# Mutating a minibinder against a halobacterial HTH iclR-type domain-containing protein

Our target is an HTH iclR-type domain-containing protein from Halobacteria.

Target sequence: MATKSKTMDDEPEGQVVLGLLGDHPKTKMLLALLTNPDRDYNLSDIARMADADRSTIHRHIDDLLEYGVIKKTRKAGNAWMYQIDKDNGAAEAFANFEWEAIKALGESRDGDE

Starting minibinder, 64 residues: QKKIWKKYEVRFKFAKVIKKYEGLSIEEIKKELEEIVEGVEDKEIKEEGEKVMKAFIKWLESKQ

Predicted structure:
Amino acid sequence: MATKSKTMDDEPEGQVVLGLLGDHPKTKMLLALLTNPDRDYNLSDIARMADADRSTIHRHIDDLLEYGVIKKTRKAGNAWMYQIDKDNGAAEAFANFEWEAIKALGESRDGDE
Amino acid sequence: QKKIWKKYEVRFKFAKVIKKYEGLSIEEIKKELEEIVEGVEDKEIKEEGEKVMKAFIKWLESKQ
Repeated sequence: MATKSKTMDDEPEGQVVLGLLGDHPKTKMLLALLTNPDRDYNLSDIARMADADRSTIHRHIDDLLEYGVIKKTRKAGNAWMYQIDKDNGAAEAFANFEWEAIKALGESRDGDE
Repeated sequence: QKKIWKKYEVRFKFAKVIKKYEGLSIEEIKKELEEIVEGVEDKEIKEEGEKVMKAFIKWLESKQ
């Protein structure tokens, strides 16, 4: 049952990458931010998009900042906003990985014909 | 490199069509996705975008 419970399966990108790498919260957070790389989001937005609770997101946000794949952009009220760092080489590589994985899903069984 | 973010602009348009047209038929959604790809000028992005579009359609069909 539970498949109707609102998961990372709401979009094809989440399904493919999470299937290849596993559904760790950090992976879900990166995929959430890649939904629109030109926007920043607060932690509540990220939690909602990644289908994870706020405490889980809070535990992992510092790791993603340390790796440089995301950045703080501004303070909105009392909350920081976060965004994919489009200038970071690892972030670019992850986006390329996701793009290729989605593309391969679209090619399956059709690519040989 | 910088081209990946242009590819993501196309991907974001696909995602918006799916979300914007939840009340539309799958055939109407497919038509809108195809129009996005037809409007892409870069040949590489257009070719790859067609494959990504197919993935979105497969996903959409699996949700029926």

Every structure and binding outcome we discuss comes from computation, and none is measured.

## Glu48→Asn and Lys58→Glu

We begin with Glu48→Asn and Lys58→Glu on the binder: predicted binding is far down against the starting design. Both sit in helix 3. Glu48 hydrogen-bonds to the target's Trp99 and forms a salt bridge with its Lys103, while Lys58 hydrogen-bonds to target Leu105 and Ser108.

The mutant cannot be placed reliably on the target, so we have no new contacts to read. Losing the salt bridge may matter, but we cannot separate the mutations. The starting sequence remains our working design.

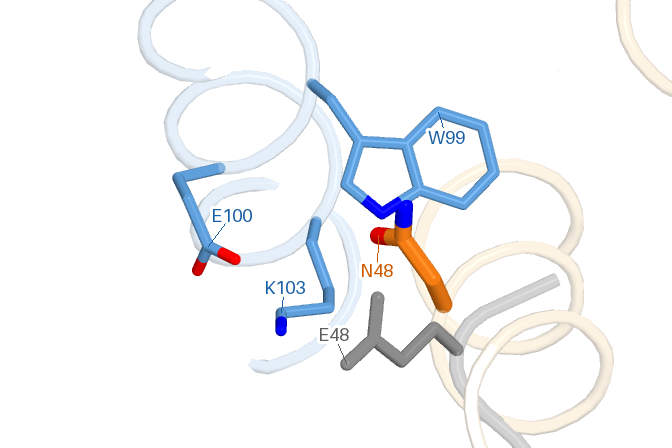
Glu48→Asn, overlaid on the earlier pose beside target Trp99, Glu100 and Lys103, with the old side chain gray, the new one orange and target residues blue. Dashes in these pictures mark polar contacts in a single prediction; the description keeps to bonds found in a majority of the models.

## Trp59→Leu

The predicted effect of Trp59→Leu is that binding gets stronger. In helix 3, the tryptophan lies against target Asp10, Glu11 and Pro12 and hydrogen-bonds to the backbone of Asp9. Leucine keeps Pro12 and reaches Gln15 and Leu105 instead, while the binder's Leu60 also meets Pro12. Perhaps the smaller hydrophobic side chain lets the helix settle differently. We carry Leu59 forward.

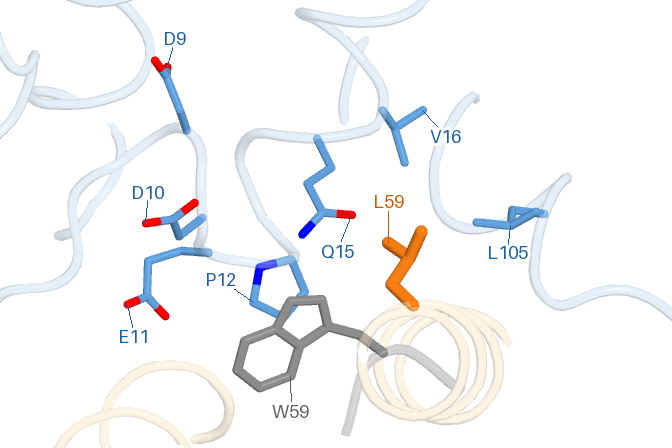
Trp59→Leu among target Asp9, Asp10, Glu11, Pro12, Gln15 and Leu105.

## Tyr8→Met and Ile18→Val

When Tyr8→Met and Ile18→Val enter the working design, predicted binding improves. Both are in helix 1. Methionine gives up the tyrosine's hydrogen bonds to target Ala95 and Glu98, keeps its packing with Leu34, Pro37 and Ala95, and adds Trp99. Ile18 only grazes the target, and valine makes no lasting contact.

A flexible, nonpolar side chain plausibly suits the hydrophobic patch around position 8, though neither mutation is tested alone. Both join the working design.

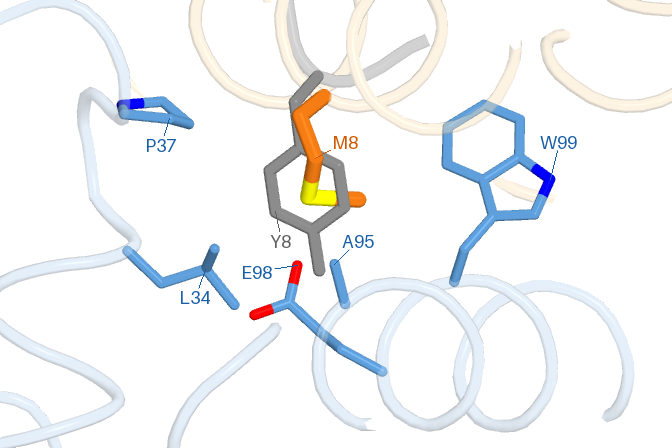
Tyr8→Met with target Leu34, Pro37, Ala95, Glu98 and Trp99.

## Lys63→Gln

What Lys63→Gln does, basically, is leave predicted binding as it was. Near the binder's C-terminus, lysine hydrogen-bonds to the backbone of target Asp10, whereas glutamine finds no stable partner. That peripheral bond appears dispensable. With no gain, we keep lysine.

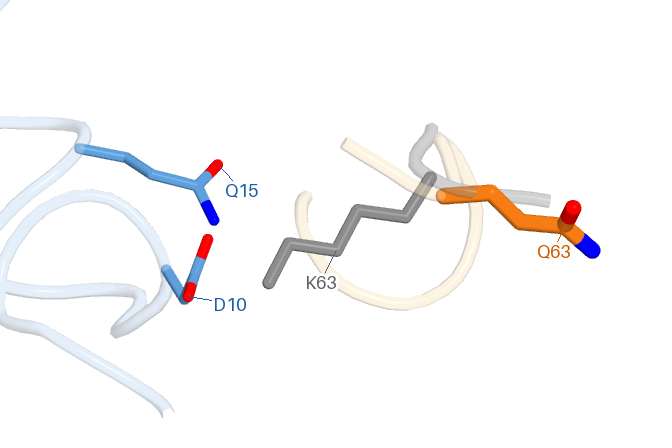
Lys63→Gln near target Asp10 and Gln15.

## Arg11→Lys and Tyr21→Arg

In silico, Arg11→Lys with Tyr21→Arg should not appreciably alter affinity. From helix 1, Arg11 forms salt bridges with target Glu13 and Glu98 and hydrogen-bonds to the backbone of Leu34 and Thr35. Lysine retains the Glu98 bridge and the Leu34 bond, suggesting that another positive side chain can serve this acidic site. Binder position 21, in a loop, stays clear of the target. Neither mutation is kept.

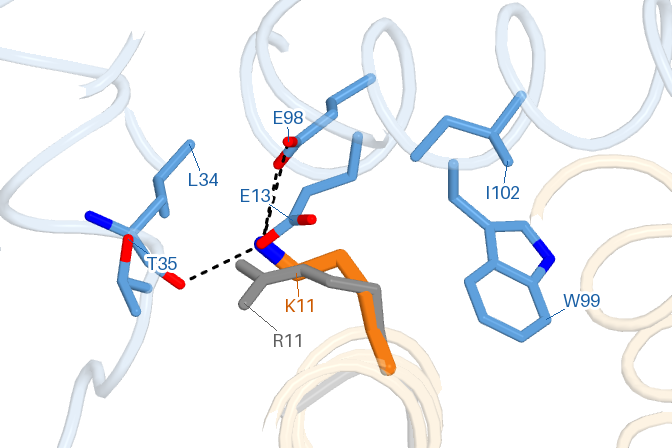
Arg11→Lys among target Glu13, Leu34, Thr35, Glu98, Trp99 and Ile102.

## Lys58→Arg

Next, Lys58→Arg on the binder: predicted binding is flat against the working design. Both side chains hydrogen-bond to the backbone of target Leu105. Arginine also rests against that leucine, apparently to little benefit, so lysine stays.

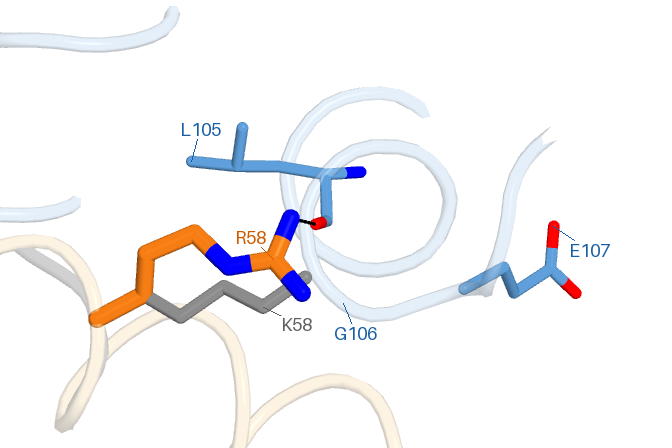
Lys58→Arg beside target Leu105, Gly106 and Glu107.

## Phe56→Glu

The predicted effect of Phe56→Glu is that binding gets weaker. From helix 3, the phenylalanine ring packs against target Pro12 and Ile102, and glutamate holds on to neither. Across the binder, Met8 loses target Trp99, and Arg11 loses its bond to Leu34. We can infer that a charged group is a poor substitute for a ring on this nonpolar surface. We retain Phe56.

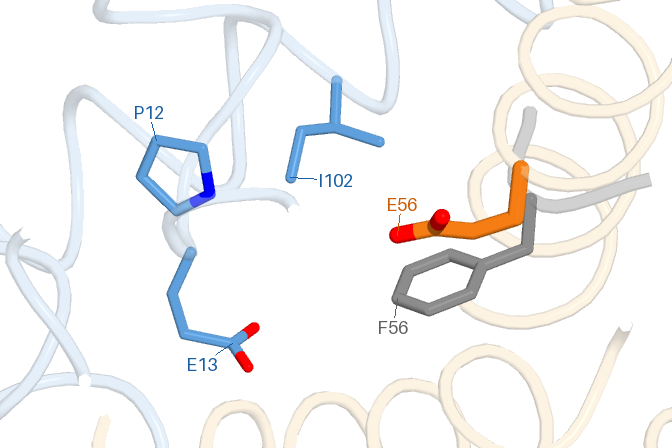
Phe56→Glu with target Pro12, Glu13 and Ile102.

## Lys7→Glu and Arg11→Asp

When we introduce Lys7→Glu and Arg11→Asp, predicted binding is greatly weakened. In helix 1, Glu7 still lies against target Trp99 and even adds a hydrogen bond to it. Asp11, however, loses the arginine's salt bridges and backbone bonds, and puts negative charge near target Glu13 and Glu98. That repulsion is the likelier cause, although the pairing prevents us from isolating it. We discard both.

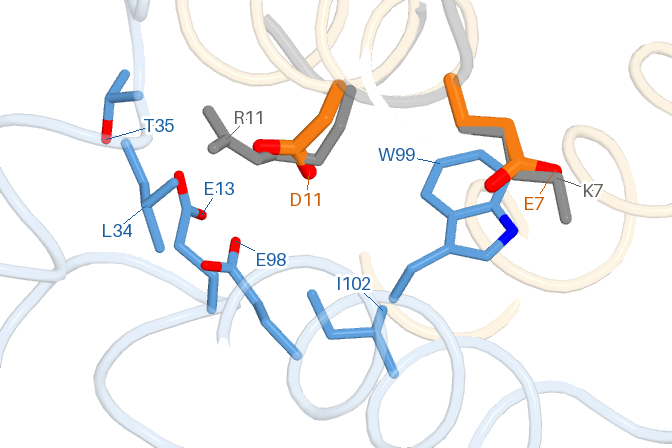
Arg11→Asp and Lys7→Glu, with target Glu13, Leu34, Thr35, Glu98, Trp99 and Ile102.

## Tyr21→Arg

What Tyr21→Arg does on its own is leave expected binding where it was. Neither side chain at this loop position engages the target, which probably explains the indifference. Tyrosine stays.

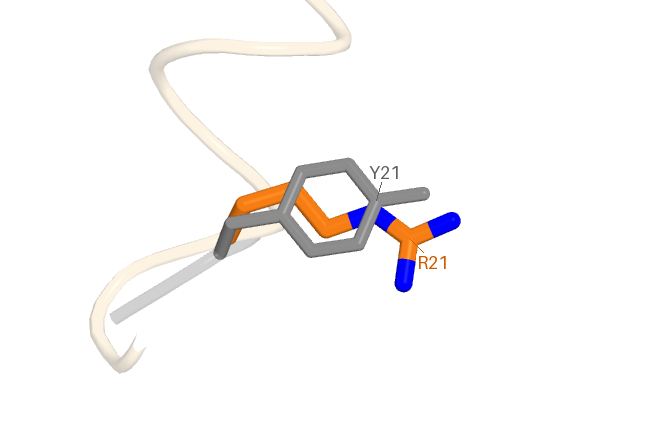
Tyr21→Arg, with no target residue near enough to show.

## Tyr21→Arg and Lys58→Arg

In silico, combining Tyr21→Arg with Lys58→Arg should leave affinity about the same. Arg21 remains out of contact, and Arg58 preserves the backbone hydrogen bond to target Leu105. These individually neutral mutations show no synergy, and the working design is unchanged.

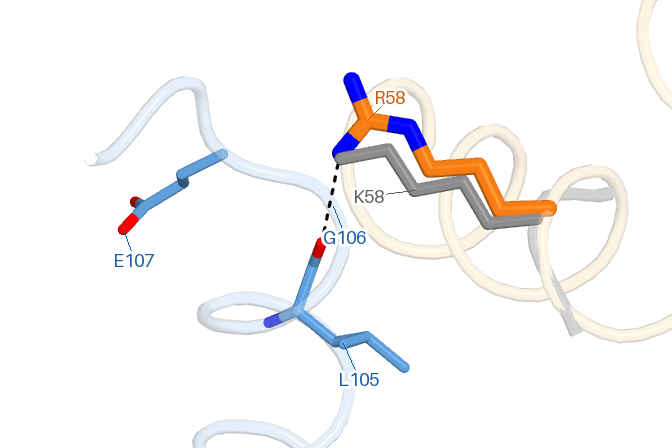
Lys58→Arg in the double mutant, beside target Leu105, Gly106 and Glu107.

## Gln1→Arg and Ile4→Trp

Now Gln1→Arg and Ile4→Trp, at the binder's N-terminus: predicted binding is sharply down. Gln1 rests on target Glu92, which arginine only brushes. Ile4, in helix 1, packs against target Ala95 and Asn96, while tryptophan leaves Ala95 and lies on Glu92 and Asn96.

The bulky ring may fit poorly where the helices meet. Still, these modest contact changes do not fully explain so large a drop, and either mutation could contribute. We keep neither.

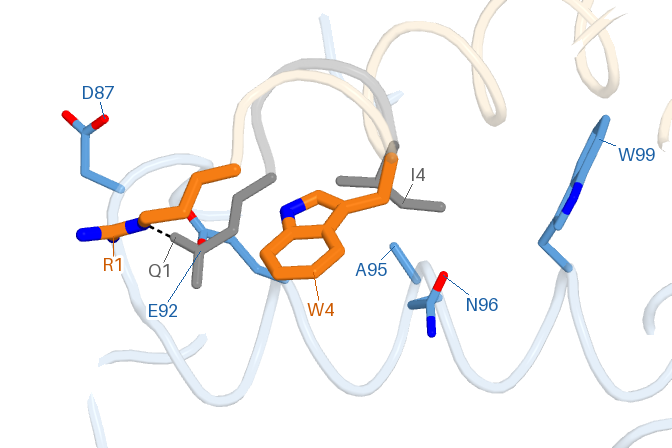
Ile4→Trp and Gln1→Arg near target Asp87, Glu92, Ala95, Asn96 and Trp99.

## Lys51→Leu

The expected effect of Lys51→Leu is that binding gets neither stronger nor weaker. In helix 3, leucine preserves the packing against target Lys103 and Glu107 but cannot form the salt bridge to Glu107. That bridge seems to add little, perhaps because water competes for it. Lys51 stays.

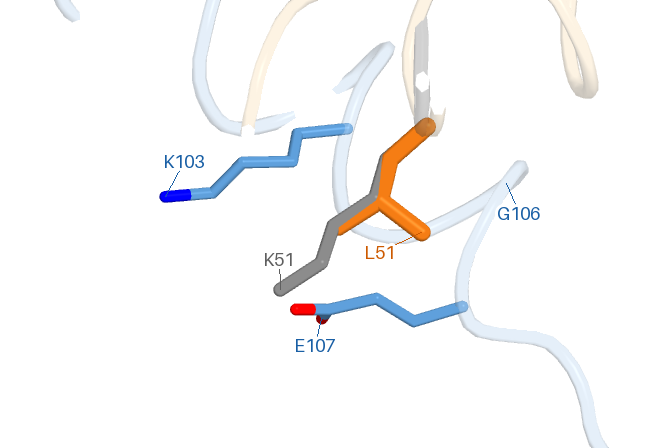
Lys51→Leu beside target Lys103, Gly106 and Glu107.

## Gly49→Ser

When Gly49→Ser goes into helix 3, predicted binding is essentially unchanged. Glycine and serine both merely skim target Trp99, so the added hydroxyl seems to have nothing to do. We keep glycine.

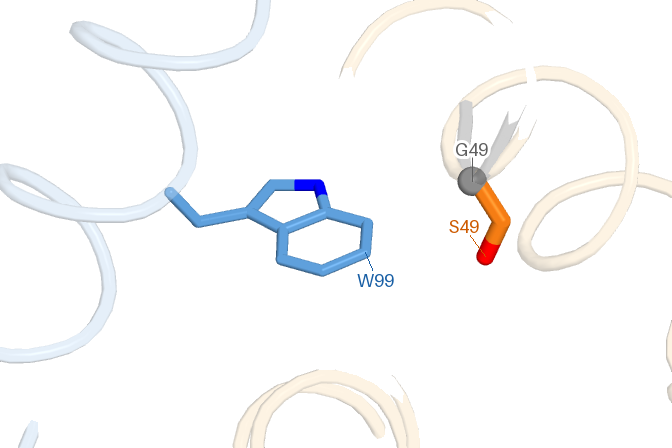
Gly49→Ser near target Trp99.

## Glu22→Tyr and Leu59→Trp

What Glu22→Tyr and Leu59→Trp do together is leave modelled binding much as it was. Tyr22, in a binder loop, loses the glutamate's hydrogen bond to target Thr3. The restored Trp59 gives up target Leu105, keeps Pro12, adds Glu11 and hydrogen-bonds to the backbone of Asp10.

Notice that leucine's earlier advantage does not show here. It may depend on the surrounding sequence, or Tyr22 may compensate in a way the contacts do not reveal. Neither mutation is adopted.

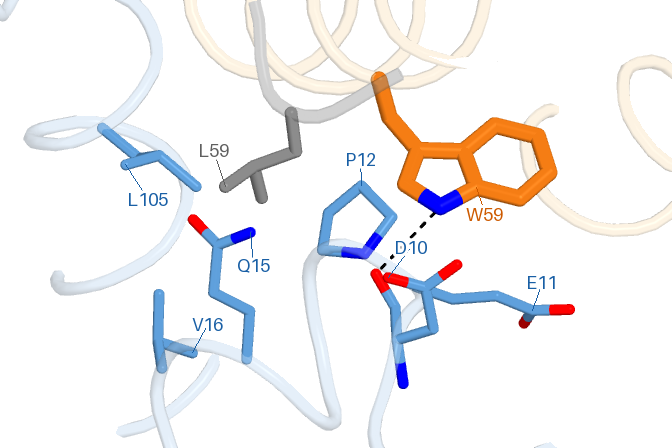
Leu59→Trp among target Asp10, Glu11, Pro12, Gln15, Val16 and Leu105.

## Lys58→Glu and Lys63→Asn

In silico, Lys58→Glu with Lys63→Asn should make little difference to affinity. Both lysines' bonds to the target backbone disappear, but Glu58 forms a salt bridge with target Arg109, and Asn63 hydrogen-bonds to target Gln15. The exchanges may simply balance, and we keep the lysines.

Think back to our first mutant. Glutamate is tolerated at position 58 here, which shifts suspicion toward Glu48→Asn, although the backgrounds differ.

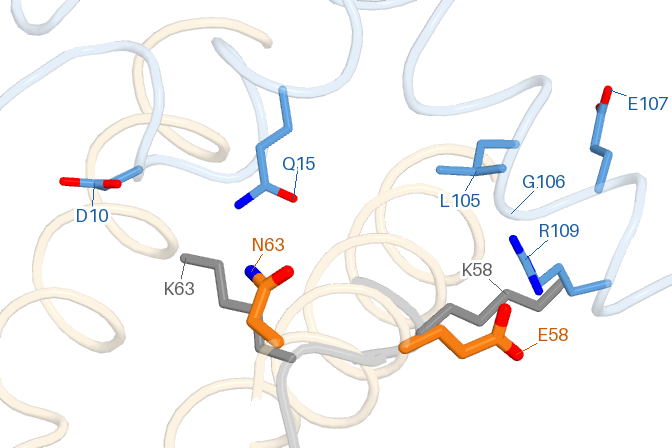
Lys58→Glu and Lys63→Asn, with target Asp10, Gln15, Leu105 and Arg109.

## Lys2→Ser

Lys2→Ser on the binder: predicted binding is level with the working design. At the start of helix 1, lysine has no persistent target contact and serine scarcely reaches target Glu92, so the position seems peripheral. Lysine stays.

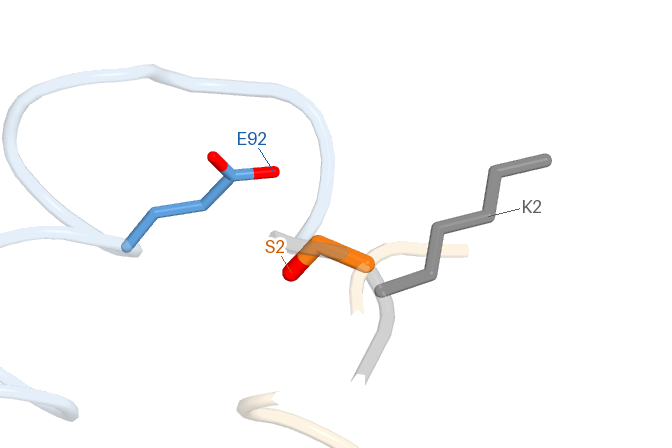
Lys2→Ser near target Glu92.

## The resulting design and what the target wants

Our best design carries Tyr8→Met, Ile18→Val and Trp59→Leu. It has a confidently modelled interface and is predicted to bind far better than the starting design.

Final sequence: QKKIWKKMEVRFKFAKVVKKYEGLSIEEIKKELEEIVEGVEDKEIKEEGEKVMKAFIKLLESKQ

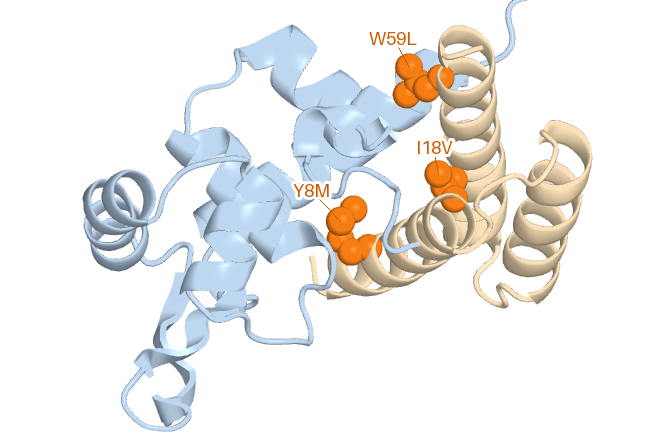
The final complex, with the target pale blue, the binder pale orange and side chains that differ from the start as orange spheres.

So what do the predictions favor? They favor nonpolar packing from binder helices 1 and 3. In helix 1, Ile4, Trp5 and Met8 cover the patch around target Leu34, Pro37 and Ala95. In helix 3, Val52, Ala55, Phe56 and Leu59 cover target Pro12, Trp99, Ile102 and Leu105. Trp5, Val52 and Ala55 are never mutated, so their case rests on contacts alone.

The predictions also favor arginine or lysine at binder position 11, facing target Glu13 and Glu98, and more tentatively glutamate at 48, facing target Trp99 and Lys103. Binder positions 2, 21, 49, 51, 58 and 63 look more forgiving.

They argue against glutamate in place of Phe56. From paired mutations, they also caution against negative charge at position 11 and a bulky ring at position 4.